# Nanobody mutations against a DUF982 protein

The target is a DUF982 domain-containing protein from the Rhizobium/Agrobacterium group.

Target sequence: MIIVLMIAEANHAIAPLKIEWGSFETLSTVEGLARCLIDQWPADCTTDAYVTALMVCAAVLTGGDEDTAEDARAAFVDAAHEVGLSVSPDDDFI

Starting nanobody, numbered sequentially along the chain: QVQLVESGGGLVQAGGSLRLSCAASGRTSSIHSMGWFRQAPGKERDIVAAIIINRGATYYADSVKGRFTISRDNAKNTVYLQMNSLKPEDTAVYYCNALFSPLDSDGELMSWGQGTQVTVSS

A model of the two together, with the target as the first chain:
């Protein structure tokens, strides 16, 4: 069922990212990226890139074909870099 | 739960204007951002504009910059999309979206309206 598959895809996997602020956790899903943007982002760092990253995450989680989990990850990294937040690949987490 | 209701869609000639509204009801204190997406026939749902409720920071897709304005009514839980200089390429179903800062980790991340049709004729 397409509807069932869309529900099962709510946790879209990404190549892991280690964040060096907030919870200092490794993010491994698009939902994790979105929750970090919403709950752990510094309040004075909401730039155009931040809003783009949040909206790409939302688009991926709705099940559209155009935006991918890796698009969300790339947008997240761009947003973090713009405001000087440290984020890096965490390949050892795999 | 939050419910979103869009209104203001319709048929308009190219160069015209429309104003879309999205009224939120229910547990609206959890809303982090509101925005508009659109989906043209045979295309994917694309971001149009968004606003971060507590900061007022806004985002616009390149294709609508300078023509569309997103705004919020401070006295109401309503977000507006003022669409000016409309083009046939703006024809789509427009959906309101809300992202939530959930009270717990199991809360819903987002909600969608039912959509409102915008048709721009040449």
């Amino acid at each position: 069922m397409i509807i069932v598959l869309m529900i099962a895809e709510a946790n879209h996997a990404i190549a892991p990212l280690k964040i060096e602020w907030g919870s200092f956790e490794t993010l491994s899903t698009v939902e994790g990226l979105a929750r970090c943007l919403i709950d752990q982002w510094p309040a004075d760092c909401t730039t155009d890139a931040y809003v783009t990253a949040l909206m790409v995450c939302a688009a991926v989680l709705t099940g559209g074909d155009e935006d991918t989990a890796e698009d969300a990850r790339a947008a997240f990294v761009d947003a973090a870099h713009e405001v000087g937040l440290s984020v890096s690949p965490d390949d050892d987490f795999i | 739960q939050v419910q979103l209701v869009e209104s203001g869609g319709g048929l308009v000639q190219a160069g015209g204007s429309l104003r879309l509204s999205c009224a939120a009801s229910g547990r609206t204190s959890s809303i982090h951002s509101m925005g508009w997406f659109r989906q043209a026939p045979g295309k994917e749902r694309d971001i149009v504009a968004a606003i971060i409720i507590n900061r007022g920071a806004t985002y616009y897709a390149d294709s609508v910059k300078g023509r569309f304005t997103i705004s919020r009514d401070n006295a109401k839980n309503t977000v507006y999309l003022q669409m000016n200089s409309l083009k046939p390429e703006d024809t789509a179903v427009y959906y309101c979206n809300a992202l939530f800062s959930p009270l717990d980790s199991d809360g819903e991340l987002m909600s969608w309206g039912q959509g409102t049709q915008v048709t721009v004729s040449s």

All structures and outcomes here are computed, not measured in an experiment.

## S33V

If S33V is made in CDR1 of the starting design, would you expect a stronger or weaker binder? Much weaker, the prediction says.

Binder S33 only grazes target L54 and M55, yet with valine there the complex cannot be modelled reliably. A branched, nonpolar side chain may fit poorly where a small hydroxyl sits. The starting design remains the current lead.

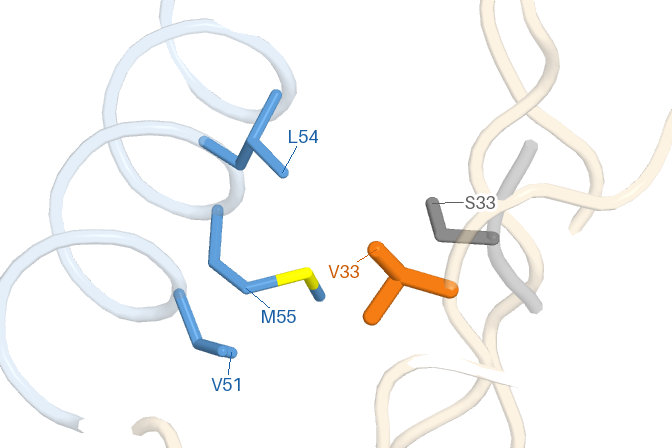
S33V beside target V51, L54 and M55, with the old side chain gray, the new one orange and target residues blue. Only one of the repeated predictions is pictured each time, with dashes for its possible hydrogen bonds; the description keeps to bonds found in a majority of the models.

## R55G

Would ordering R55G give you a better predicted binder than you have now? Yes, a better one.

In CDR2, R55 lies against target A43 and hydrogen-bonds to its backbone. Glycine makes no lasting contact, but binder framework residues E44 and R45 now meet target G64 and T62. Removing the long arginine may let the nanobody settle differently. This mutant becomes the current lead.

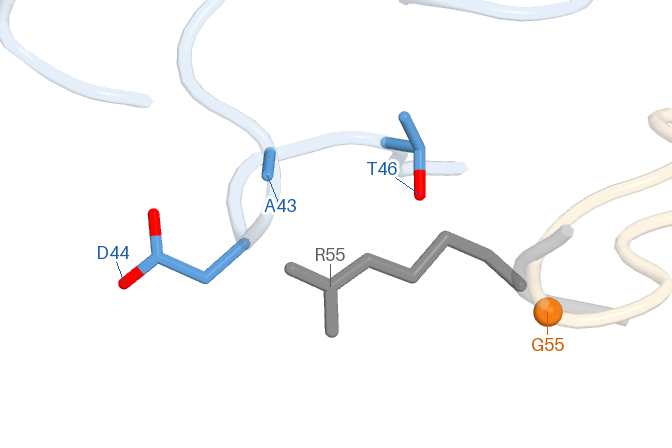
R55G with target A43, D44 and T46.

## S33A and M110I

If you introduce S33A and M110I together, does predicted binding go down? Yes, it drops sharply.

Alanine brushes target L54 and M55 just as serine does. In CDR3, M110 rests on target L61, whereas isoleucine meets A58 and T62. Binder E44, R45 and Y59 lose their contacts with target G64, T62 and M55, respectively. This mutant alone cannot divide the blame, and neither mutation is kept.

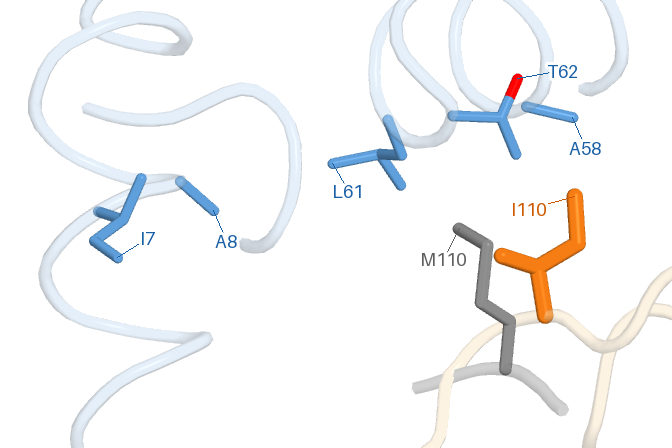
M110I with target I7, A8, A58, L61 and T62.

## M110I

Does M110I alone give better predicted affinity than the current lead has? No, poorer affinity.

Binder residue 110 trades target L61 for A58. Binder F37 gains target M55, while binder E44 leaves target G64 and D65. Flexible methionine probably reaches L61 more easily than a shorter, branched isoleucine. The loss is smaller than with the pair, suggesting that S33A adds its own cost. M110 stays.

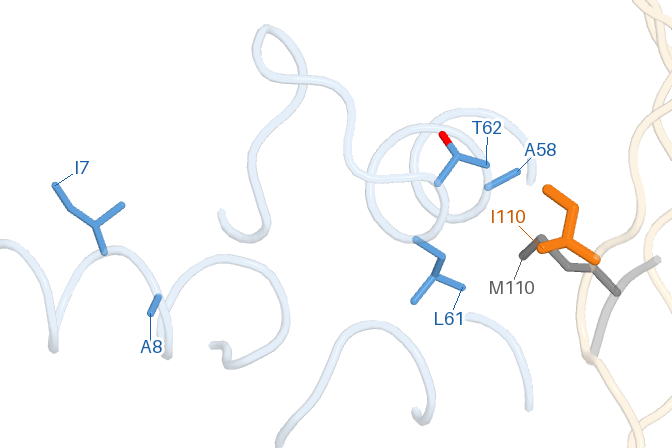
M110I with target I7, A8, A58, L61 and T62.

## L109T

If L109T is made in CDR3, would you expect stronger or weaker binding? Much weaker binding is predicted.

Leucine lightly touches target E31, A34, R35, I38 and L61, while threonine holds no steady contact. The backbone hydrogen bond from binder G107 to target R35 disappears, as does binder E44's contact with target G64. Leucine's nonpolar bulk may help position the loop, so its light contacts understate its role. L109 stays.

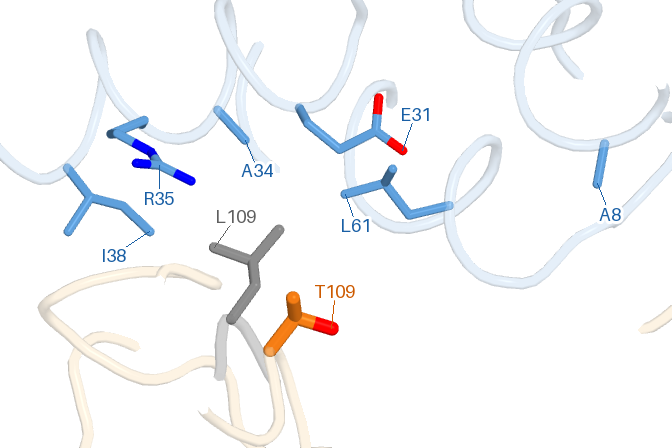
L109T with target A8, E31, A34, R35, I38 and L61.

## L99A

Would ordering L99A give you a better predicted binder? No, a far worse one.

In CDR3, L99 sits against target L54 and A58; alanine merely skims target I38. Binder Y59 loses target T52 and M55, and binder M110 loses target L61, although binder F37 gains target M55. Shortening the leucine probably leaves a gap in the hydrophobic center of the interface. L99 stays.

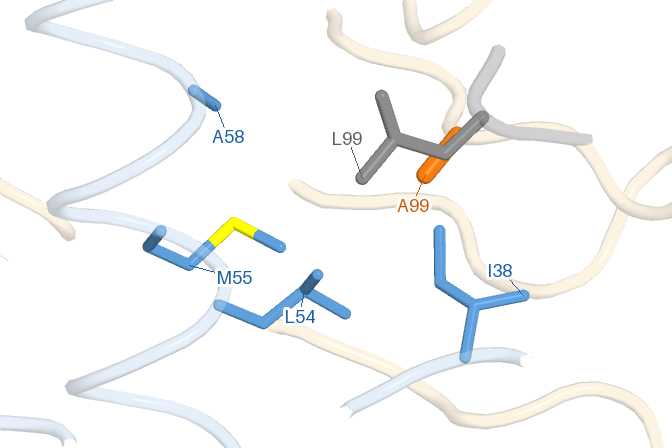
L99A with target I38, L54, M55 and A58.

## A57Q

If you introduce A57Q in CDR2, does predicted binding go down? No, it holds about steady.

Alanine hardly reaches target T46 and V51. Glutamine lies against T46, T47 and V51 and hydrogen-bonds to T46, including its backbone. Binder L109 also gains target R35. These additions bring no clear benefit, perhaps because glutamine gives up water and freedom of movement to make its bonds. The current lead is unchanged.

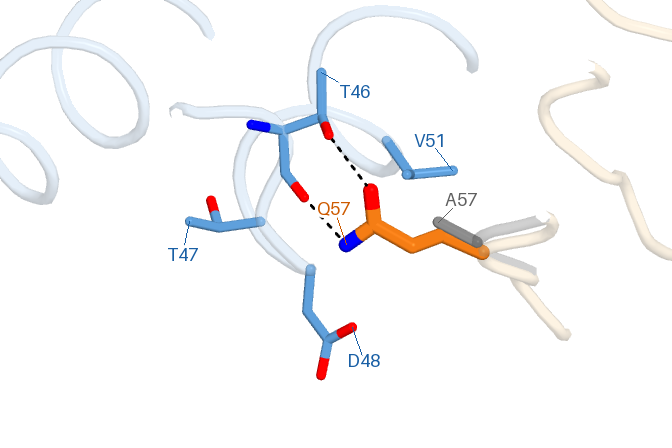
A57Q with target T46, T47, D48 and V51.

## I52L and P102G

Do I52L and P102G together give better predicted affinity than the current lead has? Yes, better affinity.

In CDR2, isoleucine contacts target V51, while leucine also reaches T46 and Y50. In CDR3, proline leans on target D39, while glycine forms a backbone hydrogen bond to it, plausibly through the amide hydrogen that proline lacks. The backbones of binder F100 and E108 gain bonds to target R35. Either mutation or both could be responsible, and both enter the current lead.

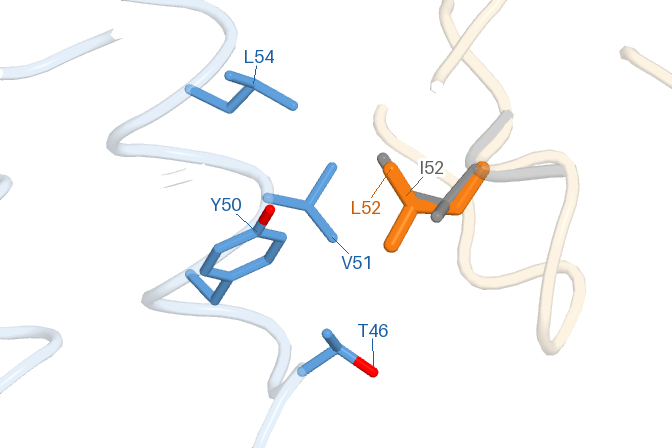
I52L with target T46, Y50, V51 and L54.

## L109Y

If L109Y is made, would you expect a stronger or weaker binder? The prediction is much weaker.

Binder L109 now rests on target A34, whereas tyrosine meets E31 and L61. Binder L99 gains target M55, but binder F100 and G107 lose their backbone bonds to target R35, and binder S101 loses its bond to target D39. The large ring probably displaces CDR3. L109 stays.

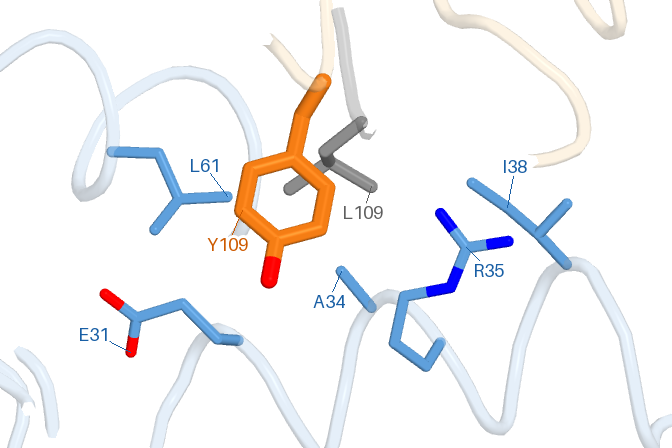
L109Y with target E31, A34, R35, I38 and L61.

## Y59F and E108W

Would ordering Y59F with E108W give you a better predicted binder? No, a worse one.

In CDR2, Y59 covers target V51, T52 and M55; without the hydroxyl, the ring keeps only V51 and T52. In CDR3, E108 has a backbone bond to target R35, which tryptophan only brushes, though binder L109 gains contact with that arginine. Losing a negative charge near R35 could also matter, but the two effects cannot be separated. Neither mutation is kept.

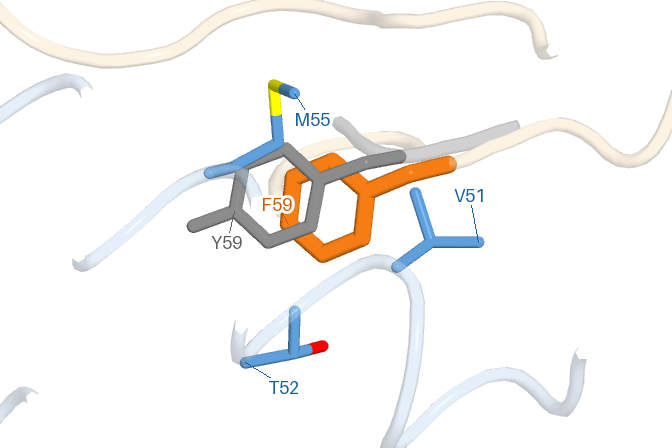
Y59F with target V51, T52 and M55.

## H32I and S33N

If you introduce H32I and S33N in CDR1, does predicted binding go down? Yes, it falls steeply.

Isoleucine keeps histidine's contact with target I38 but cannot make its hydrogen bond to target Y50. Asparagine presses on target L54, which serine only grazes. Binder F37 and I47 gain target M55 and A59, while binder L99 loses target A58 and binder F100 loses its bond to target R35. The missing Y50 bond and crowding at binder position 33 are both plausible causes. Neither mutation is kept.

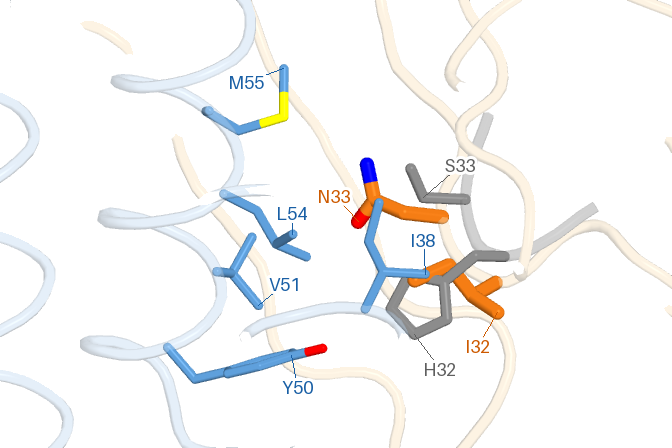
H32I and S33N with target I38, Y50, V51, L54 and M55.

## F100H

Does F100H in CDR3 give better predicted affinity than the current lead has? Yes, affinity is computed to improve.

Phenylalanine's backbone bonds to target R35, while histidine just skims target I38. Binder S101 and E108 also lose their hydrogen bonds to target D39 and R35, and binder L109 eases away from target A34. The contacts do not explain the gain, though a smaller, more polar ring may suit a position so little engaged with the target. This mutant becomes the current lead.

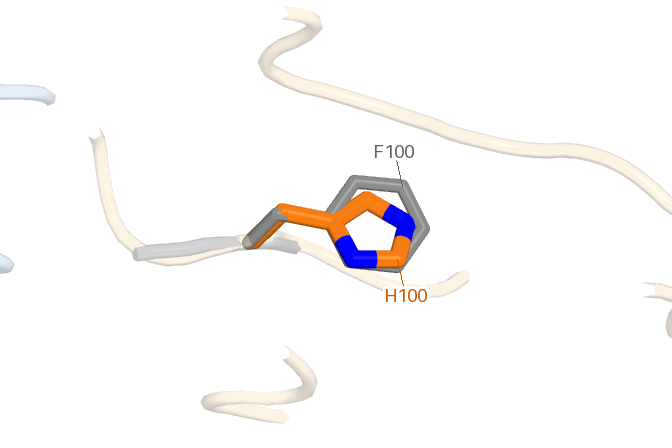
F100H, with no target residue close enough to be drawn.

## G107D

If G107D is made in CDR3, would you expect stronger or weaker binding? Neither; the prediction is comparable to before.

Glycine and aspartate both hydrogen-bond to target R35 through the backbone. A negative side chain near arginine might seem attractive, but no salt bridge appears. The useful part of this position is probably its main chain. G107 stays.

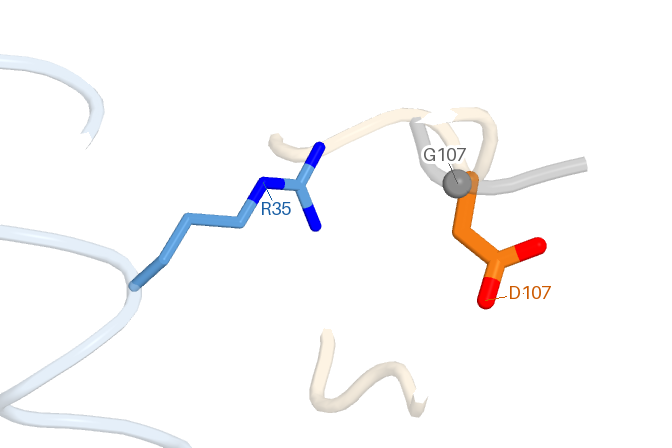
G107D with target R35.

## S101D and G102F

Would ordering S101D with G102F give you a better predicted binder? No, a much worse one.

In CDR3, S101 lightly touches target I38 and D39, while aspartate brushes only I38. Phenylalanine lies against target R35 but gives up G102's backbone bond to D39, and binder G107 loses its bond to R35. Repulsion between the new aspartate and target D39 could contribute, as could replacing a flexible glycine with a bulky ring. Neither mutation is kept.

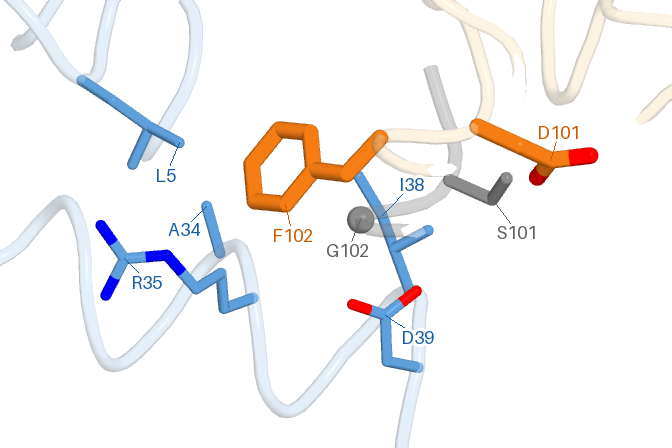
G102F and S101D with target L5, A34, R35, I38 and D39.

## L109F

If you introduce L109F, does predicted binding go down? Yes, it drops.

In the current lead, L109 makes light contact with target E31, A34, R35, I38 and L61. Phenylalanine settles against I38 instead. It costs less than threonine or tyrosine did in earlier leads, suggesting that this site prefers a fully nonpolar side chain, ideally of leucine's size and shape. L109 stays.

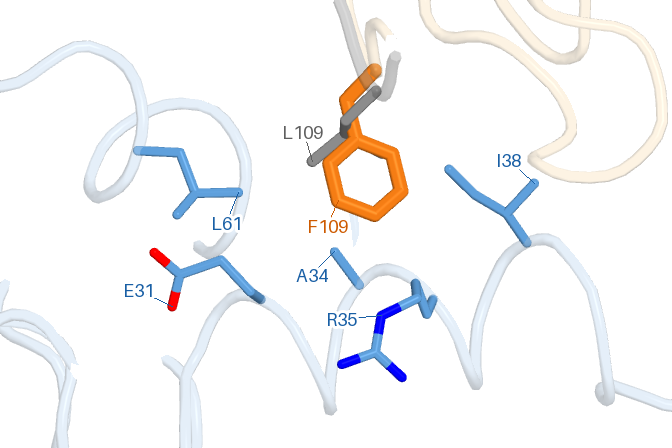
L109F with target E31, A34, R35, I38 and L61.

## H100W

Does H100W give better predicted affinity than the current lead has? No, poorer affinity.

Both rings only skim target I38, so the contacts offer no explanation. Histidine outperforms both phenylalanine and tryptophan at this CDR3 position, which suggests that extra hydrophobic bulk is unhelpful here. H100 stays.

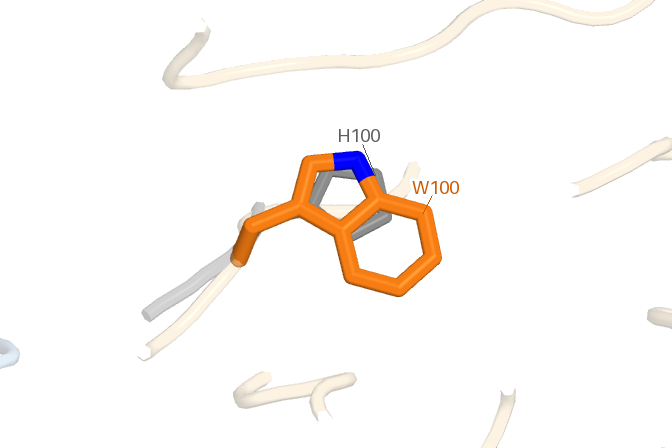
H100W, with no target residue close enough to be drawn.

## L52M

If L52M is made in CDR2, would you expect a stronger or weaker binder? Neither; it is predicted to be about the same.

Leucine meets target T46, Y50 and V51. Methionine keeps V51 and exchanges the others for target L54. This patch seems to accept more than one arrangement of a medium-sized hydrophobic side chain. L52 stays.

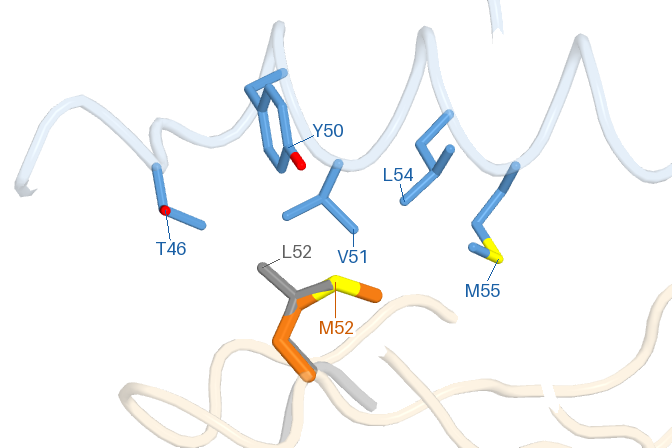
L52M with target T46, Y50, V51, L54 and M55.

## H32L

Would ordering H32L give you a better predicted binder? No, a far worse one.

Binder H32 rests on target I38 and hydrogen-bonds to target Y50. Leucine gives up both and contacts target L54. This single mutation shows that replacing H32 can be costly even with S33 intact. Like isoleucine, leucine has no polar side-chain atom for Y50, the likely shared weakness. H32 stays.

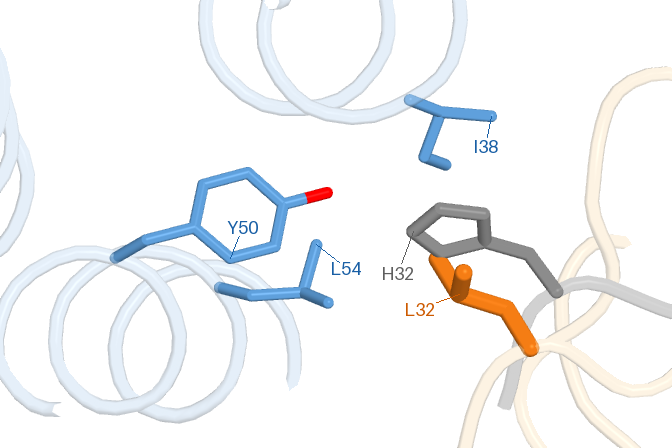
H32L with target I38, Y50 and L54.

## H100W and S101Y

If you introduce H100W and S101Y together, does predicted binding go down? Yes, it drops.

Tryptophan, like histidine, only brushes target I38. Tyrosine sits against I38, where serine lightly touches I38 and D39. Binder L109 gains target A34, but binder R45 and L99 lose target T62 and A58, and binder G107 loses its bond to target R35. H100W is already unfavorable alone, and tyrosine does not rescue it. Neither mutation is kept.

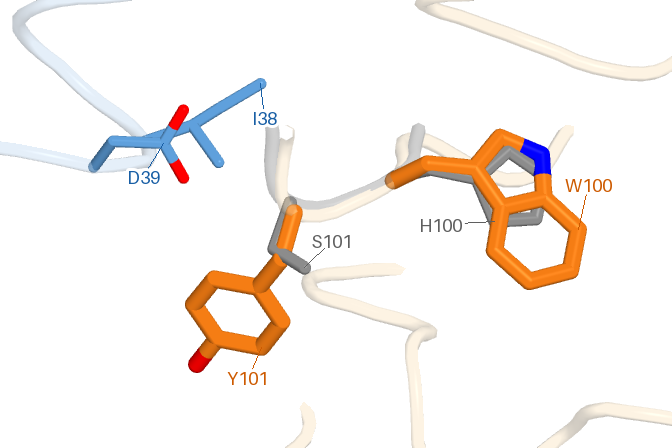
S101Y and H100W with target I38 and D39.

## The resulting design

The best design carries I52L, R55G, F100H and P102G. It is predicted to bind far better than the starting nanobody, and its interface is modelled with confidence.

Final sequence: QVQLVESGGGLVQAGGSLRLSCAASGRTSSIHSMGWFRQAPGKERDIVAAILINGGATYYADSVKGRFTISRDNAKNTVYLQMNSLKPEDTAVYYCNALHSGLDSDGELMSWGQGTQVTVSS

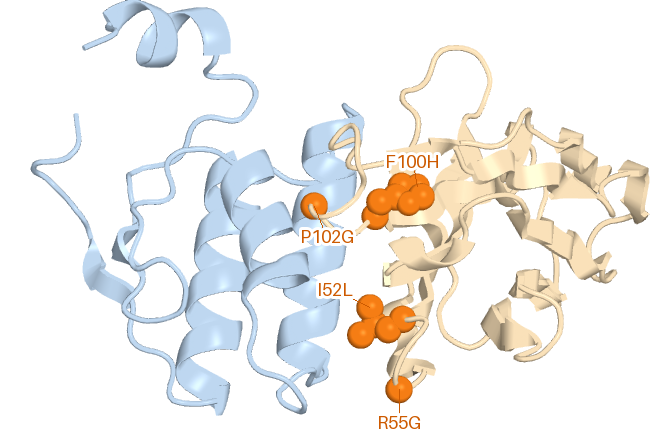
The whole final complex, with the target pale blue, the binder pale orange and side chains that differ from the start as orange spheres.

## What this target wants from a binder

The predictions favor hydrophobic coverage of the target's helical surface from V51 to T62. Binder L99 needs enough bulk to reach target L54 and A58, and flexible M110 suits target A58 and L61. Binder Y59 covers target V51, T52 and M55, while leucine or methionine serves at binder position 52. Binder A50 on target M55, and framework F37, R45 and W112 around target T62, complete this surface but are not tested by mutation.

At the polar edge, the predictions favor histidine at binder position 32, touching target I38 and bonding to target Y50, with serine beside it at 33. They also favor a CDR3 whose backbone reaches target D39 from position 102 and target R35 from position 107. Glycine serves at both, and aspartate is tolerated at 107. Leucine is the preferred side chain at binder position 109, histidine at 100 and glycine at 55.

The predictions argue against aliphatic replacements for binder H32, changes to S33, a shortened L99, isoleucine at 110, threonine or aromatic rings at 109, and large hydrophobic rings at 100. They also give no reason to chase contacts for their own sake: A57Q adds several without a computed benefit, while F100H loses several and is predicted to bind better.